# Fitting a helical minibinder to the loops of a C39-like peptidase

This site posed a mixed chemical problem. It consisted mostly of loops, with aromatic rings lying among acidic side chains and exposed backbone, so a binder had to cover nonpolar surface without stranding polar groups away from water. The target was a Peptidase_C39 like family protein from Micromonosporaceae.

Target sequence: MRTDILRKTVLTAAGVAATAGGIAGPAVAAHAADNKPAQRELNVRYEAQPNFYYCGPAATRNALSVQGKDINVDAMAKEMGTTENGTNSINDITPVLNKETGKDAYHSVEIKNNKADTKQTDTLRTDIVHAVNDGRAVVANIAGTATDTDGNTHSFEGGHYISVVGYHNDGKTVTIADSANPNTASYQISVDNLANWIATRGYSA

Starting 74-residue minibinder: GKVDLSKMSEKEKQYLIRWFIEEVDVLFSKVKEKYLDALSKDEYDNLRDEKSQIFWAAVKEFDVKAIEELVASV

A model of the two together, with the target as the first chain:
């Protein structure tokens, strides 16, 4: 039996931007097109999932917490229609996100292929930047193994749901809140690795 | 065989949740390694769905032995 510490994590929007490589050309053009700050972090009131089949409700509850909406995970599961078979897809989550947000801000976005292409990855980047600057976290359905920016691996070959609660470096690095293990509740991942982690599934932003 | 959650501490319940997460990860790592390149996309997706249904049914009953047998079968 591993000892778990449930931690409520407060993430500030005032993080320091890490500018990767040279800043001439593409980085300047992308930044100018977005007209958004280079980095932002939202405050998440983190909770770990209370059972195996609640990763969808837990990710959704954590995502909504950045808006100050502190919804009980069992109530979230009921609202989403989560059963002992889990959450079927991101399409079960998007309506709940919109209802609790109080406006039709969220849309489901699919990445159909086994790998994300450059256009899909850039769409993901801009969707995250836009959502976070609107004070909203993104919810993503992922499968497979991904490496975070510290070199640690995270493996969910059977599928999982995560919340994207911040970004750095113009959205090229993003901050994950992950309900699966409170000992690894938050980590940063490149948007390229995230896009490939989502591949065959989707996100709501 | 159903595990009785009412007799488990919070630490034991959290261990069980992580064990399920780890075992489904092992299962689908094995399925991917063995079948991803061997099957068409549709055949692979159907196989994943079949294994997923068996796994979730075992989770619903807290049937640890059924999970171990499923993982070993791949």
């Amino acid at each position: 039996m591993r000892t778990d510490i449930l931690r409520k994590t407060v993430l500030t929007a005032a993080g320091v931007a890490a500018t990767a490589g040279g800043i001439a050309g593409p980085a300047v053009a992308a930044h100018a097109a977005d007209n958004k700050p280079a980095q932002r972090e939202l405050n998440v009131r983190y909770e770990a999932q209370p059972n195996f089949y609640y990763c969808g409700p837990a990710a959704t509850r954590n995502a909504l917490s950045v808006q100050g909406k502190d919804i009980n995970v069992d109530a979230m599961a009921k609202e989403m229609g989560t059963t002992e078979n889990g959450t079927n897809s991101i399409n079960d989550i998007t309506p709940v996100l919109n209802k609790e947000t109080g406006k039709d801000a969220y849309h489901s976005v699919e990445i159909k292929n086994n790998k994300a292409d450059t256009k899909q990855t850039d769409t993901l980047r801009t969707d995250i930047v836009h959502a976070v600057n609107d004070g909203r976290a993104v919810v993503a359905n992922i499968a497979g193994t991904a490496t975070d920016t510290d070199g640690n691996t995270h493996s969910f070959e059977g599928g999982h749901y995560i919340s994207v609660v911040g970004y750095h470096n113009d959205g090229k690095t993003v901050t994950i809140a992950d309900s699966a293990n409170p000992n690894t509740a938050s980590y940063q991942i490149s948007v390229d690795n995230l896009a490939n982690w989502i591949a065959t599934r989707g996100y709501s932003a | 065989g159903k595990v009785d959650l009412s007799k488990m501490s919070e630490k034991e319940k959290q261990y069980l949740i992580r064990w399920f997460i780890e075992e489904v990860d092992v299962l689908f790592s094995k399925v991917k390694e063995k079948y991803l390149d061997a099957l068409s996309k549709d055949e692979y997706d159907n196989l994943r769905d079949e294994k997923s249904q068996i796994f979730w049914a075992a989770v619903k009953e807290f049937d640890v032995k059924a999970i171990e047998e499923l993982v070993a079968s791949v």

All structures and outcomes here reflect how a prediction model saw the interface, and none was measured at the bench. Each round mutated the running best, which was replaced only when a variant outranked it.

## Round 1: p.Phe20Met and p.Asp25Thr

On binder helix 1, Phe20 rested against target Phe52, while Asp25 hydrogen-bonded to target Ser155 and the Glu157 backbone. Mutating both weakened the modelled interaction. The variant could not be placed reliably; lost hydrogen bonds or lost aromatic packing might have been responsible.

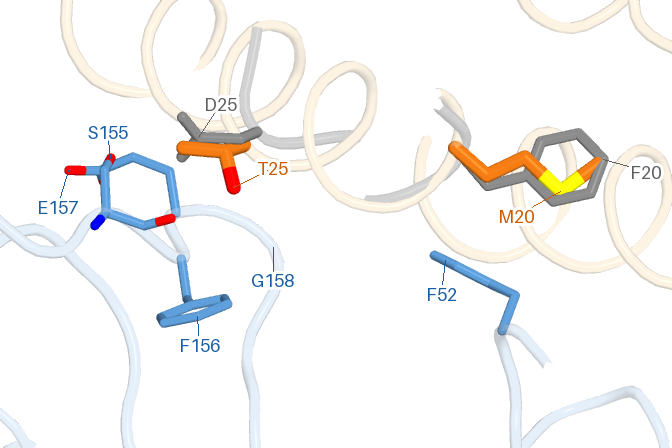
Overlay of p.Asp25Thr and p.Phe20Met on the earlier pose, with old side chains gray, new ones orange, and target residues including Phe52 and Ser155 blue. The close-ups each come from a single predicted structure, whose polar contacts are dashed; only those that persist from model to model count as bonds in the text.

## Round 2: p.Glu22Phe and p.Phe28Tyr

Also on helix 1, Glu22 grazed target Arg2, and Phe28 covered target Glu157 and Gly158. The modelled interaction got weaker. With no dependable binding geometry, the effects of the lost charge and added hydroxyl remained unclear.

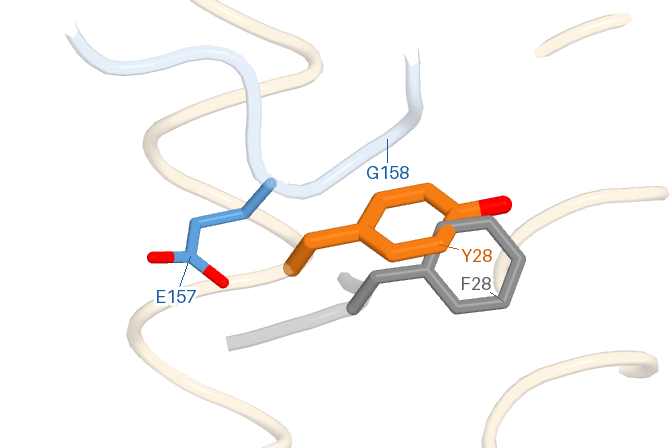
The p.Phe28Tyr mutation beside target Glu157 and Gly158.

## Round 3: p.Phe28Met

Here only the binder's ring over target Glu157 and Gly158 was replaced. The modelled interaction stayed about the same. Methionine reached both residues in a shifted pose, suggesting that this contact did not require an aromatic side chain.

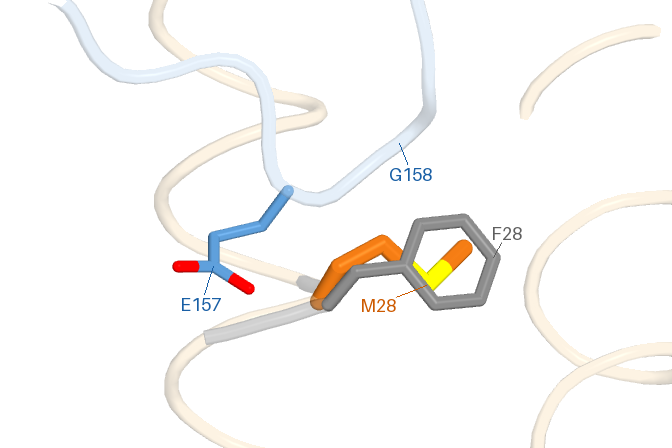
Target Glu157 and Gly158 alongside p.Phe28Met.

## Round 4: p.Gln14His and p.Asp25Lys

Binder Gln14, on helix 1, brushed target Gln49 and Pro50, while Asp25 bonded to target Ser155 and Glu157. A weaker modelled interaction followed. Placement was uncertain, but lysine's inability to accept hydrogen bonds as aspartate does offered a plausible cause.

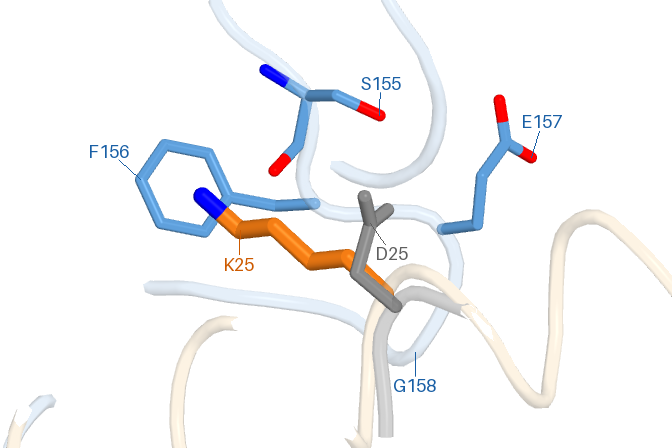
Overlay of p.Asp25Lys on the earlier pose near target Ser155 and Glu157.

## Round 5: p.Asp25Tyr and p.Trp56Asn

Binder Asp25, the partner of target Ser155 and Glu157, changed along with helix 2's Trp56, which spanned target Phe52, Tyr53 and Glu84 through Gly86. The modelled interaction weakened, and no trustworthy pose emerged. Tyrosine may have crowded a polar site, or asparagine may have covered too little surface.

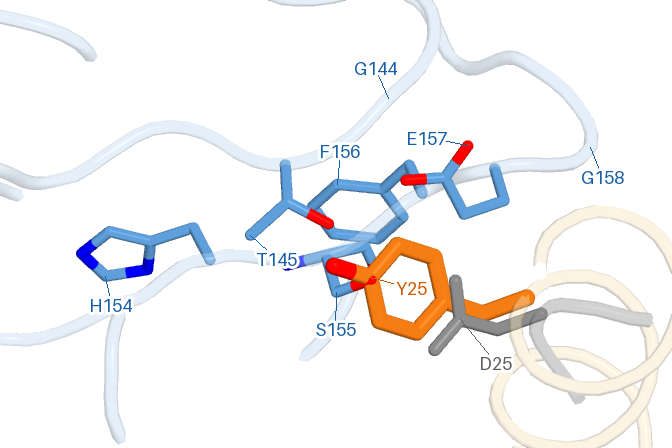
Overlay of p.Asp25Tyr on the earlier pose near target His154 through Gly158.

## Round 6: p.Tyr15Phe

Tyr15 on helix 1 made only glancing contact with target Arg2. Removing its hydroxyl left the modelled interaction essentially unchanged. Phenylalanine found no lasting partner on the target, consistent with a peripheral position.

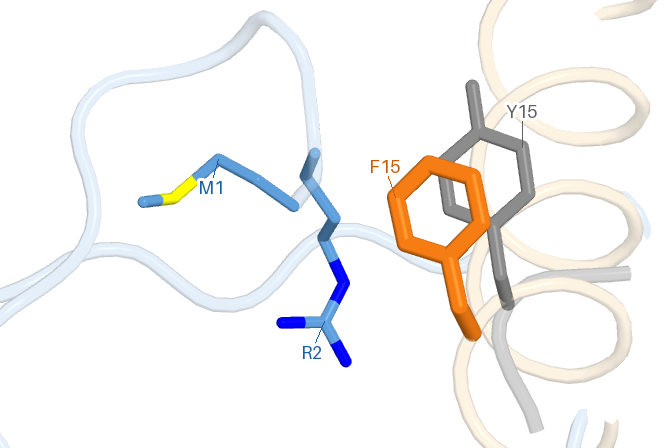
The p.Tyr15Phe mutation with target Met1 and Arg2.

## Round 7: p.Ile17Lys and p.Val24Glu

Helix 1's Ile17 lay against target Pro50 and Asn51, and its Val24 against target Phe52. The modelled interaction came out weaker, without a credible pose. Either mutation could have incurred the cost of burying a charge.

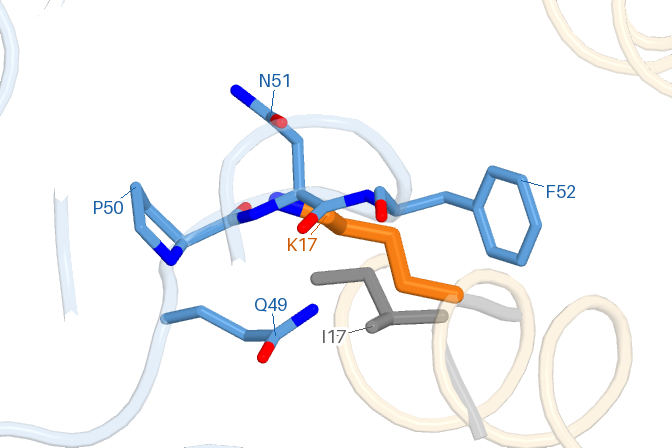
Overlay of p.Ile17Lys on the earlier pose near target Pro50 and Asn51.

## Round 8: p.Asp25Lys

This time the binder's carboxylate facing target Ser155 and the Glu157 backbone was replaced alone. That sufficed to weaken the modelled interaction and leave the placement uncertain. Although target Glu157 was acidic, this spot apparently called for a short hydrogen-bond acceptor more than a positive charge.

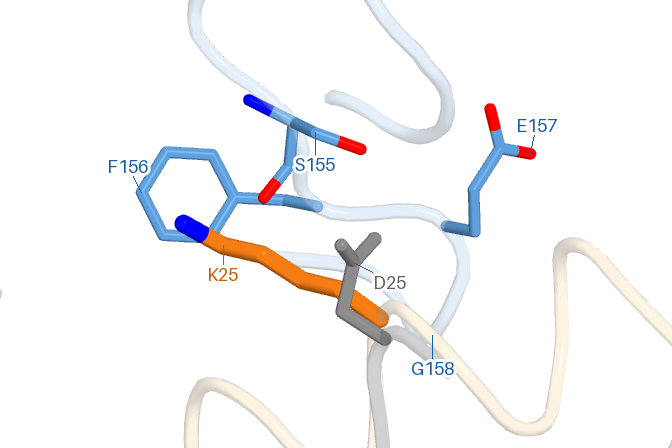
Target Ser155 through Gly158 with p.Asp25Lys laid onto the earlier pose.

## Round 9: p.Arg18Val

Arg18 on helix 1 leaned against target Asn181. With valine there, the modelled interaction became much stronger, and this variant became the running best.

Val18 kept the same partner. Binder Ile21 gained contact with target Gln49, while binder Trp56 traded its packing along target Glu84 through Gly86 for a hydrogen bond to the Glu84 backbone. A compact, uncharged side chain probably seated more easily than a long, flexible, well-hydrated one.

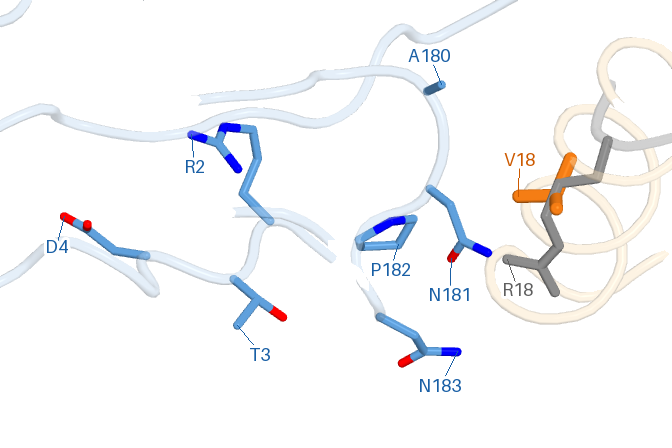
The p.Arg18Val mutation near target Ala180, Asn181 and Pro182.

## Round 10: p.Phe20Met and p.Lys32His

Binder Phe20 touched target Phe52, and Lys32, farther along helix 1, formed a salt bridge with target Glu157. The modelled interaction weakened sharply. Met20 still reached the target ring, but His32 had no stable partner. The lost salt bridge was a likely cause, though poorer methionine packing could have contributed.

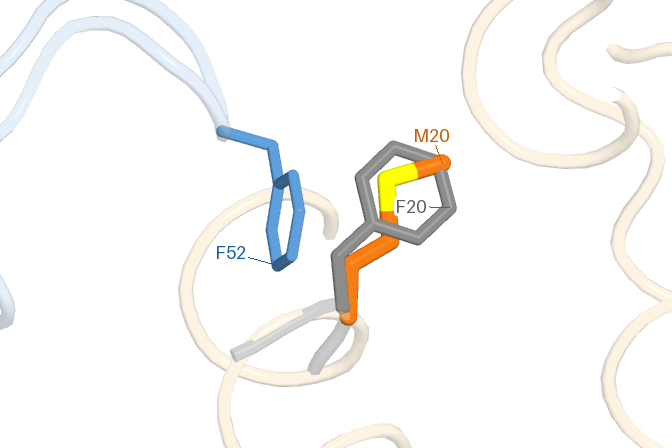
The p.Phe20Met mutation by target Phe52, with the old binder laid onto the new pose.

## Round 11: p.Ile17Thr and p.Val24Tyr

Binder Ile17 met target Pro50 and Asn51, and binder Val24 met target Phe52. The pair strengthened the modelled interaction and joined Val18 in the running best.

Thr17 hydrogen-bonded to the target's Pro50 backbone while still touching Asn51, and Tyr24 spanned target Phe52 and Gly158. The new bond, the wider coverage or both may have helped, even though binder Arg48 now sat near the similarly charged target Arg201.

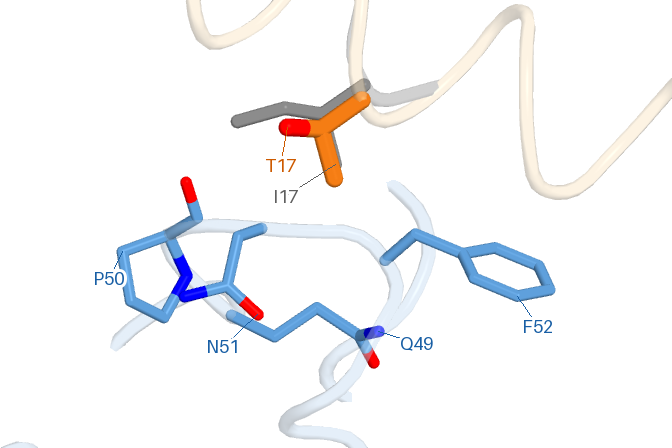
Target Gln49 through Phe52 around p.Ile17Thr.

## Round 12: p.Ile21Glu and p.Phe28His

Helix 1's Ile21 nestled among target Gln49, Phe156 and Ala180, while Phe28 covered target Glu157 and Gly158. The modelled interaction got weaker. His28 retained both partners; Glu21 hydrogen-bonded to target Gln49 and touched Phe52, but left Phe156 and Ala180. That bond may not have repaid the cost of putting a charge in nonpolar surroundings.

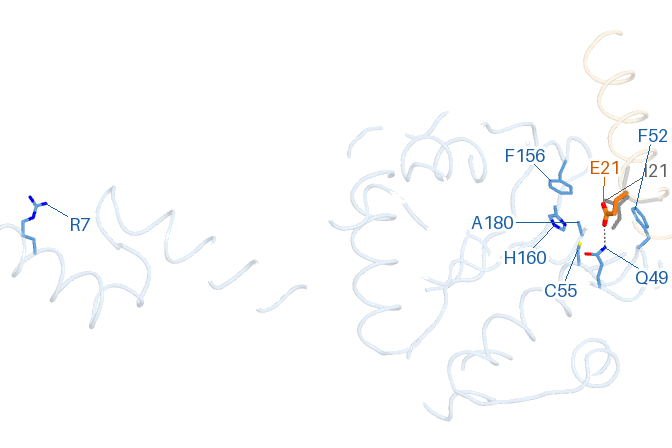
The p.Ile21Glu mutation among target Gln49, Phe52, Phe156 and Ala180.

## Round 13: p.Val26Phe and p.Val59Phe

Val26 on helix 1 touched target Met1, and Val59 on helix 2 touched target Phe52 and Tyr53. The result was a far weaker modelled interaction. Phe59 kept its partners, Phe26 had no persistent one, and the pose moved, breaking a backbone hydrogen bond between binder Lys60 and target Tyr53. Added bulk may have pushed the binder out of position.

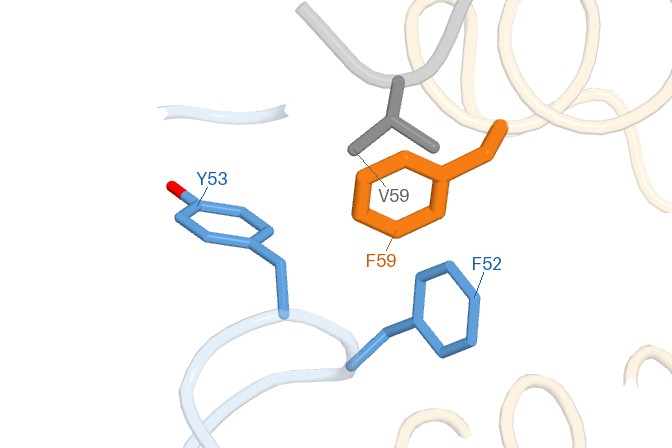
Target Phe52 and Tyr53 beside p.Val59Phe.

## Round 14: p.Tyr15Glu and p.Phe28Leu

Binder Tyr15 had no regular target partner, whereas Phe28 still lay over target Glu157 and Gly158. The modelled interaction grew stronger, and both mutations entered the running best.

Glu15 remained unengaged, and Leu28 touched only target Glu157. Binder Arg48 was no longer close to target Arg201, possibly easing repulsion, but the contacts did not reveal which mutation helped.

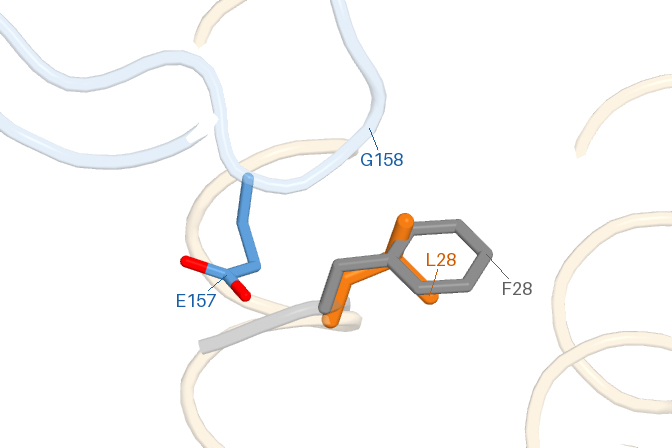
The p.Phe28Leu mutation next to target Glu157 and Gly158.

## Round 15: p.Lys11Ile and p.Trp56His

Helix 1's Lys11 lacked a consistent target contact, while binder Trp56 stretched across target Phe52, Tyr53 and Glu84 through Gly86. The modelled interaction held roughly level. His56 touched only target Phe52, so tryptophan's broad footprint perhaps contributed less than its size suggested.

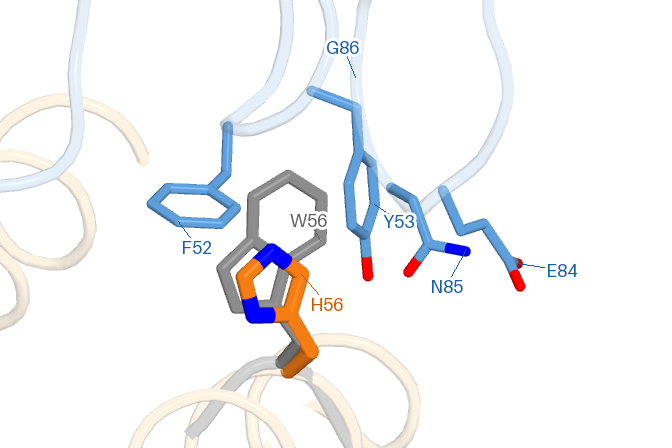
The p.Trp56His mutation with target Phe52, Tyr53 and Glu84 through Gly86.

## Round 16: p.Ile21Val and p.Phe55Tyr

Binder Ile21 contacted target Gln49, Phe156 and Ala180, and helix 2's Phe55 bordered target Phe52. There was little change in the modelled interaction. In a shifted pose, Val21 retained only target Phe156 and Tyr55 stayed against target Phe52. Preserving contact with those rings may have been enough.

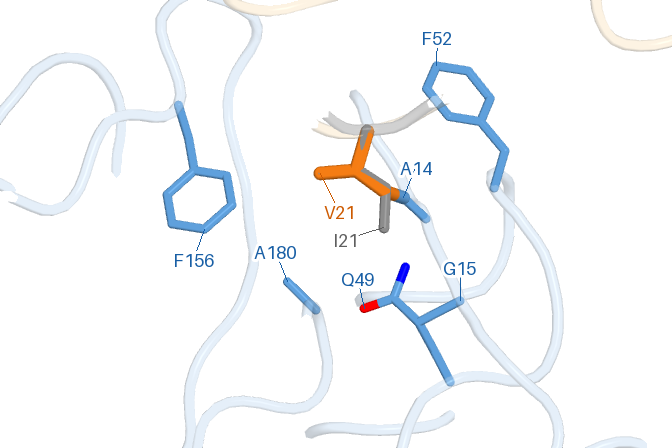
The p.Ile21Val mutation near target Gln49, Phe156 and Ala180, with the old binder laid onto the new pose.

## Round 17: p.Asp25Gln and p.Lys60Ile

Binder Asp25 bonded to target Ser155 and Glu157; helix 2's Lys60 touched target Glu84 and shared a backbone hydrogen bond with target Tyr53. Replacing them weakened the modelled interaction.

Gln25 kept the bond to the target's Glu157 backbone, and Ile60 still met target Glu84. The bonds to target Ser155 and Tyr53 disappeared, as did binder Arg48's bond to target Glu157. This thinner polar network probably explained the decline.

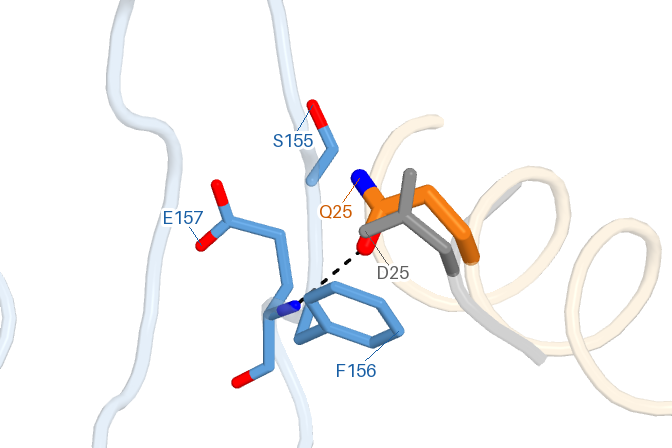
Target Ser155, Phe156 and Glu157 around p.Asp25Gln.

## What this target wants from a binder

The best design came from round 14 and carried p.Tyr15Glu, p.Ile17Thr, p.Arg18Val, p.Val24Tyr and p.Phe28Leu. Its modelled interaction was far stronger than the starting design's, with a confidently predicted interface.

Final sequence: GKVDLSKMSEKEKQELTVWFIEEYDVLLSKVKEKYLDALSKDEYDNLRDEKSQIFWAAVKEFDVKAIEELVASV

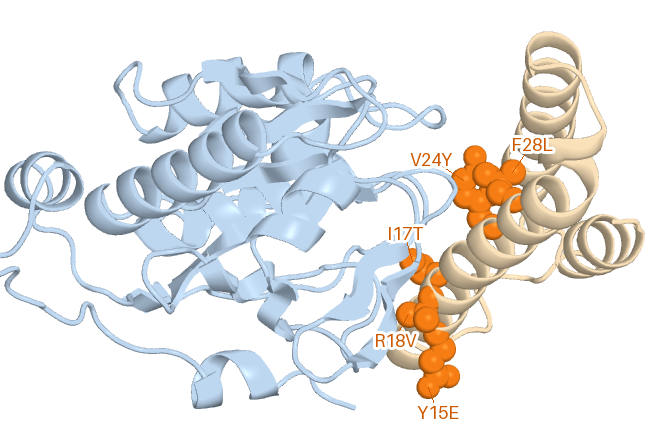
The final complex, with the target pale blue, the binder pale orange and side chains differing from the start as orange spheres.

The predictions favored surrounding target Phe52 with aromatic or nonpolar side chains at binder positions 20, 24, 55, 56 and 59. Compact aliphatic residues suited binder positions 18 and 21, with Val18 the only gain traced to a single mutation. Position 28 did not need a ring, and position 56 tolerated histidine.

The favored polar contacts were specific. Binder Asp25 bonded to target Ser155 and the Glu157 backbone, while binder Arg48 and Lys32 engaged that glutamate's backbone and charge, respectively. Binder Thr17 and Lys60 made hydrogen bonds to the target loop carrying Phe52.

The predictions argued against replacing binder Asp25. On the less certain evidence of paired mutations, they also disfavored losing Lys32 or Phe20, placing charges at binder positions 17, 21 or 24, and adding bulky rings at 26 and 59.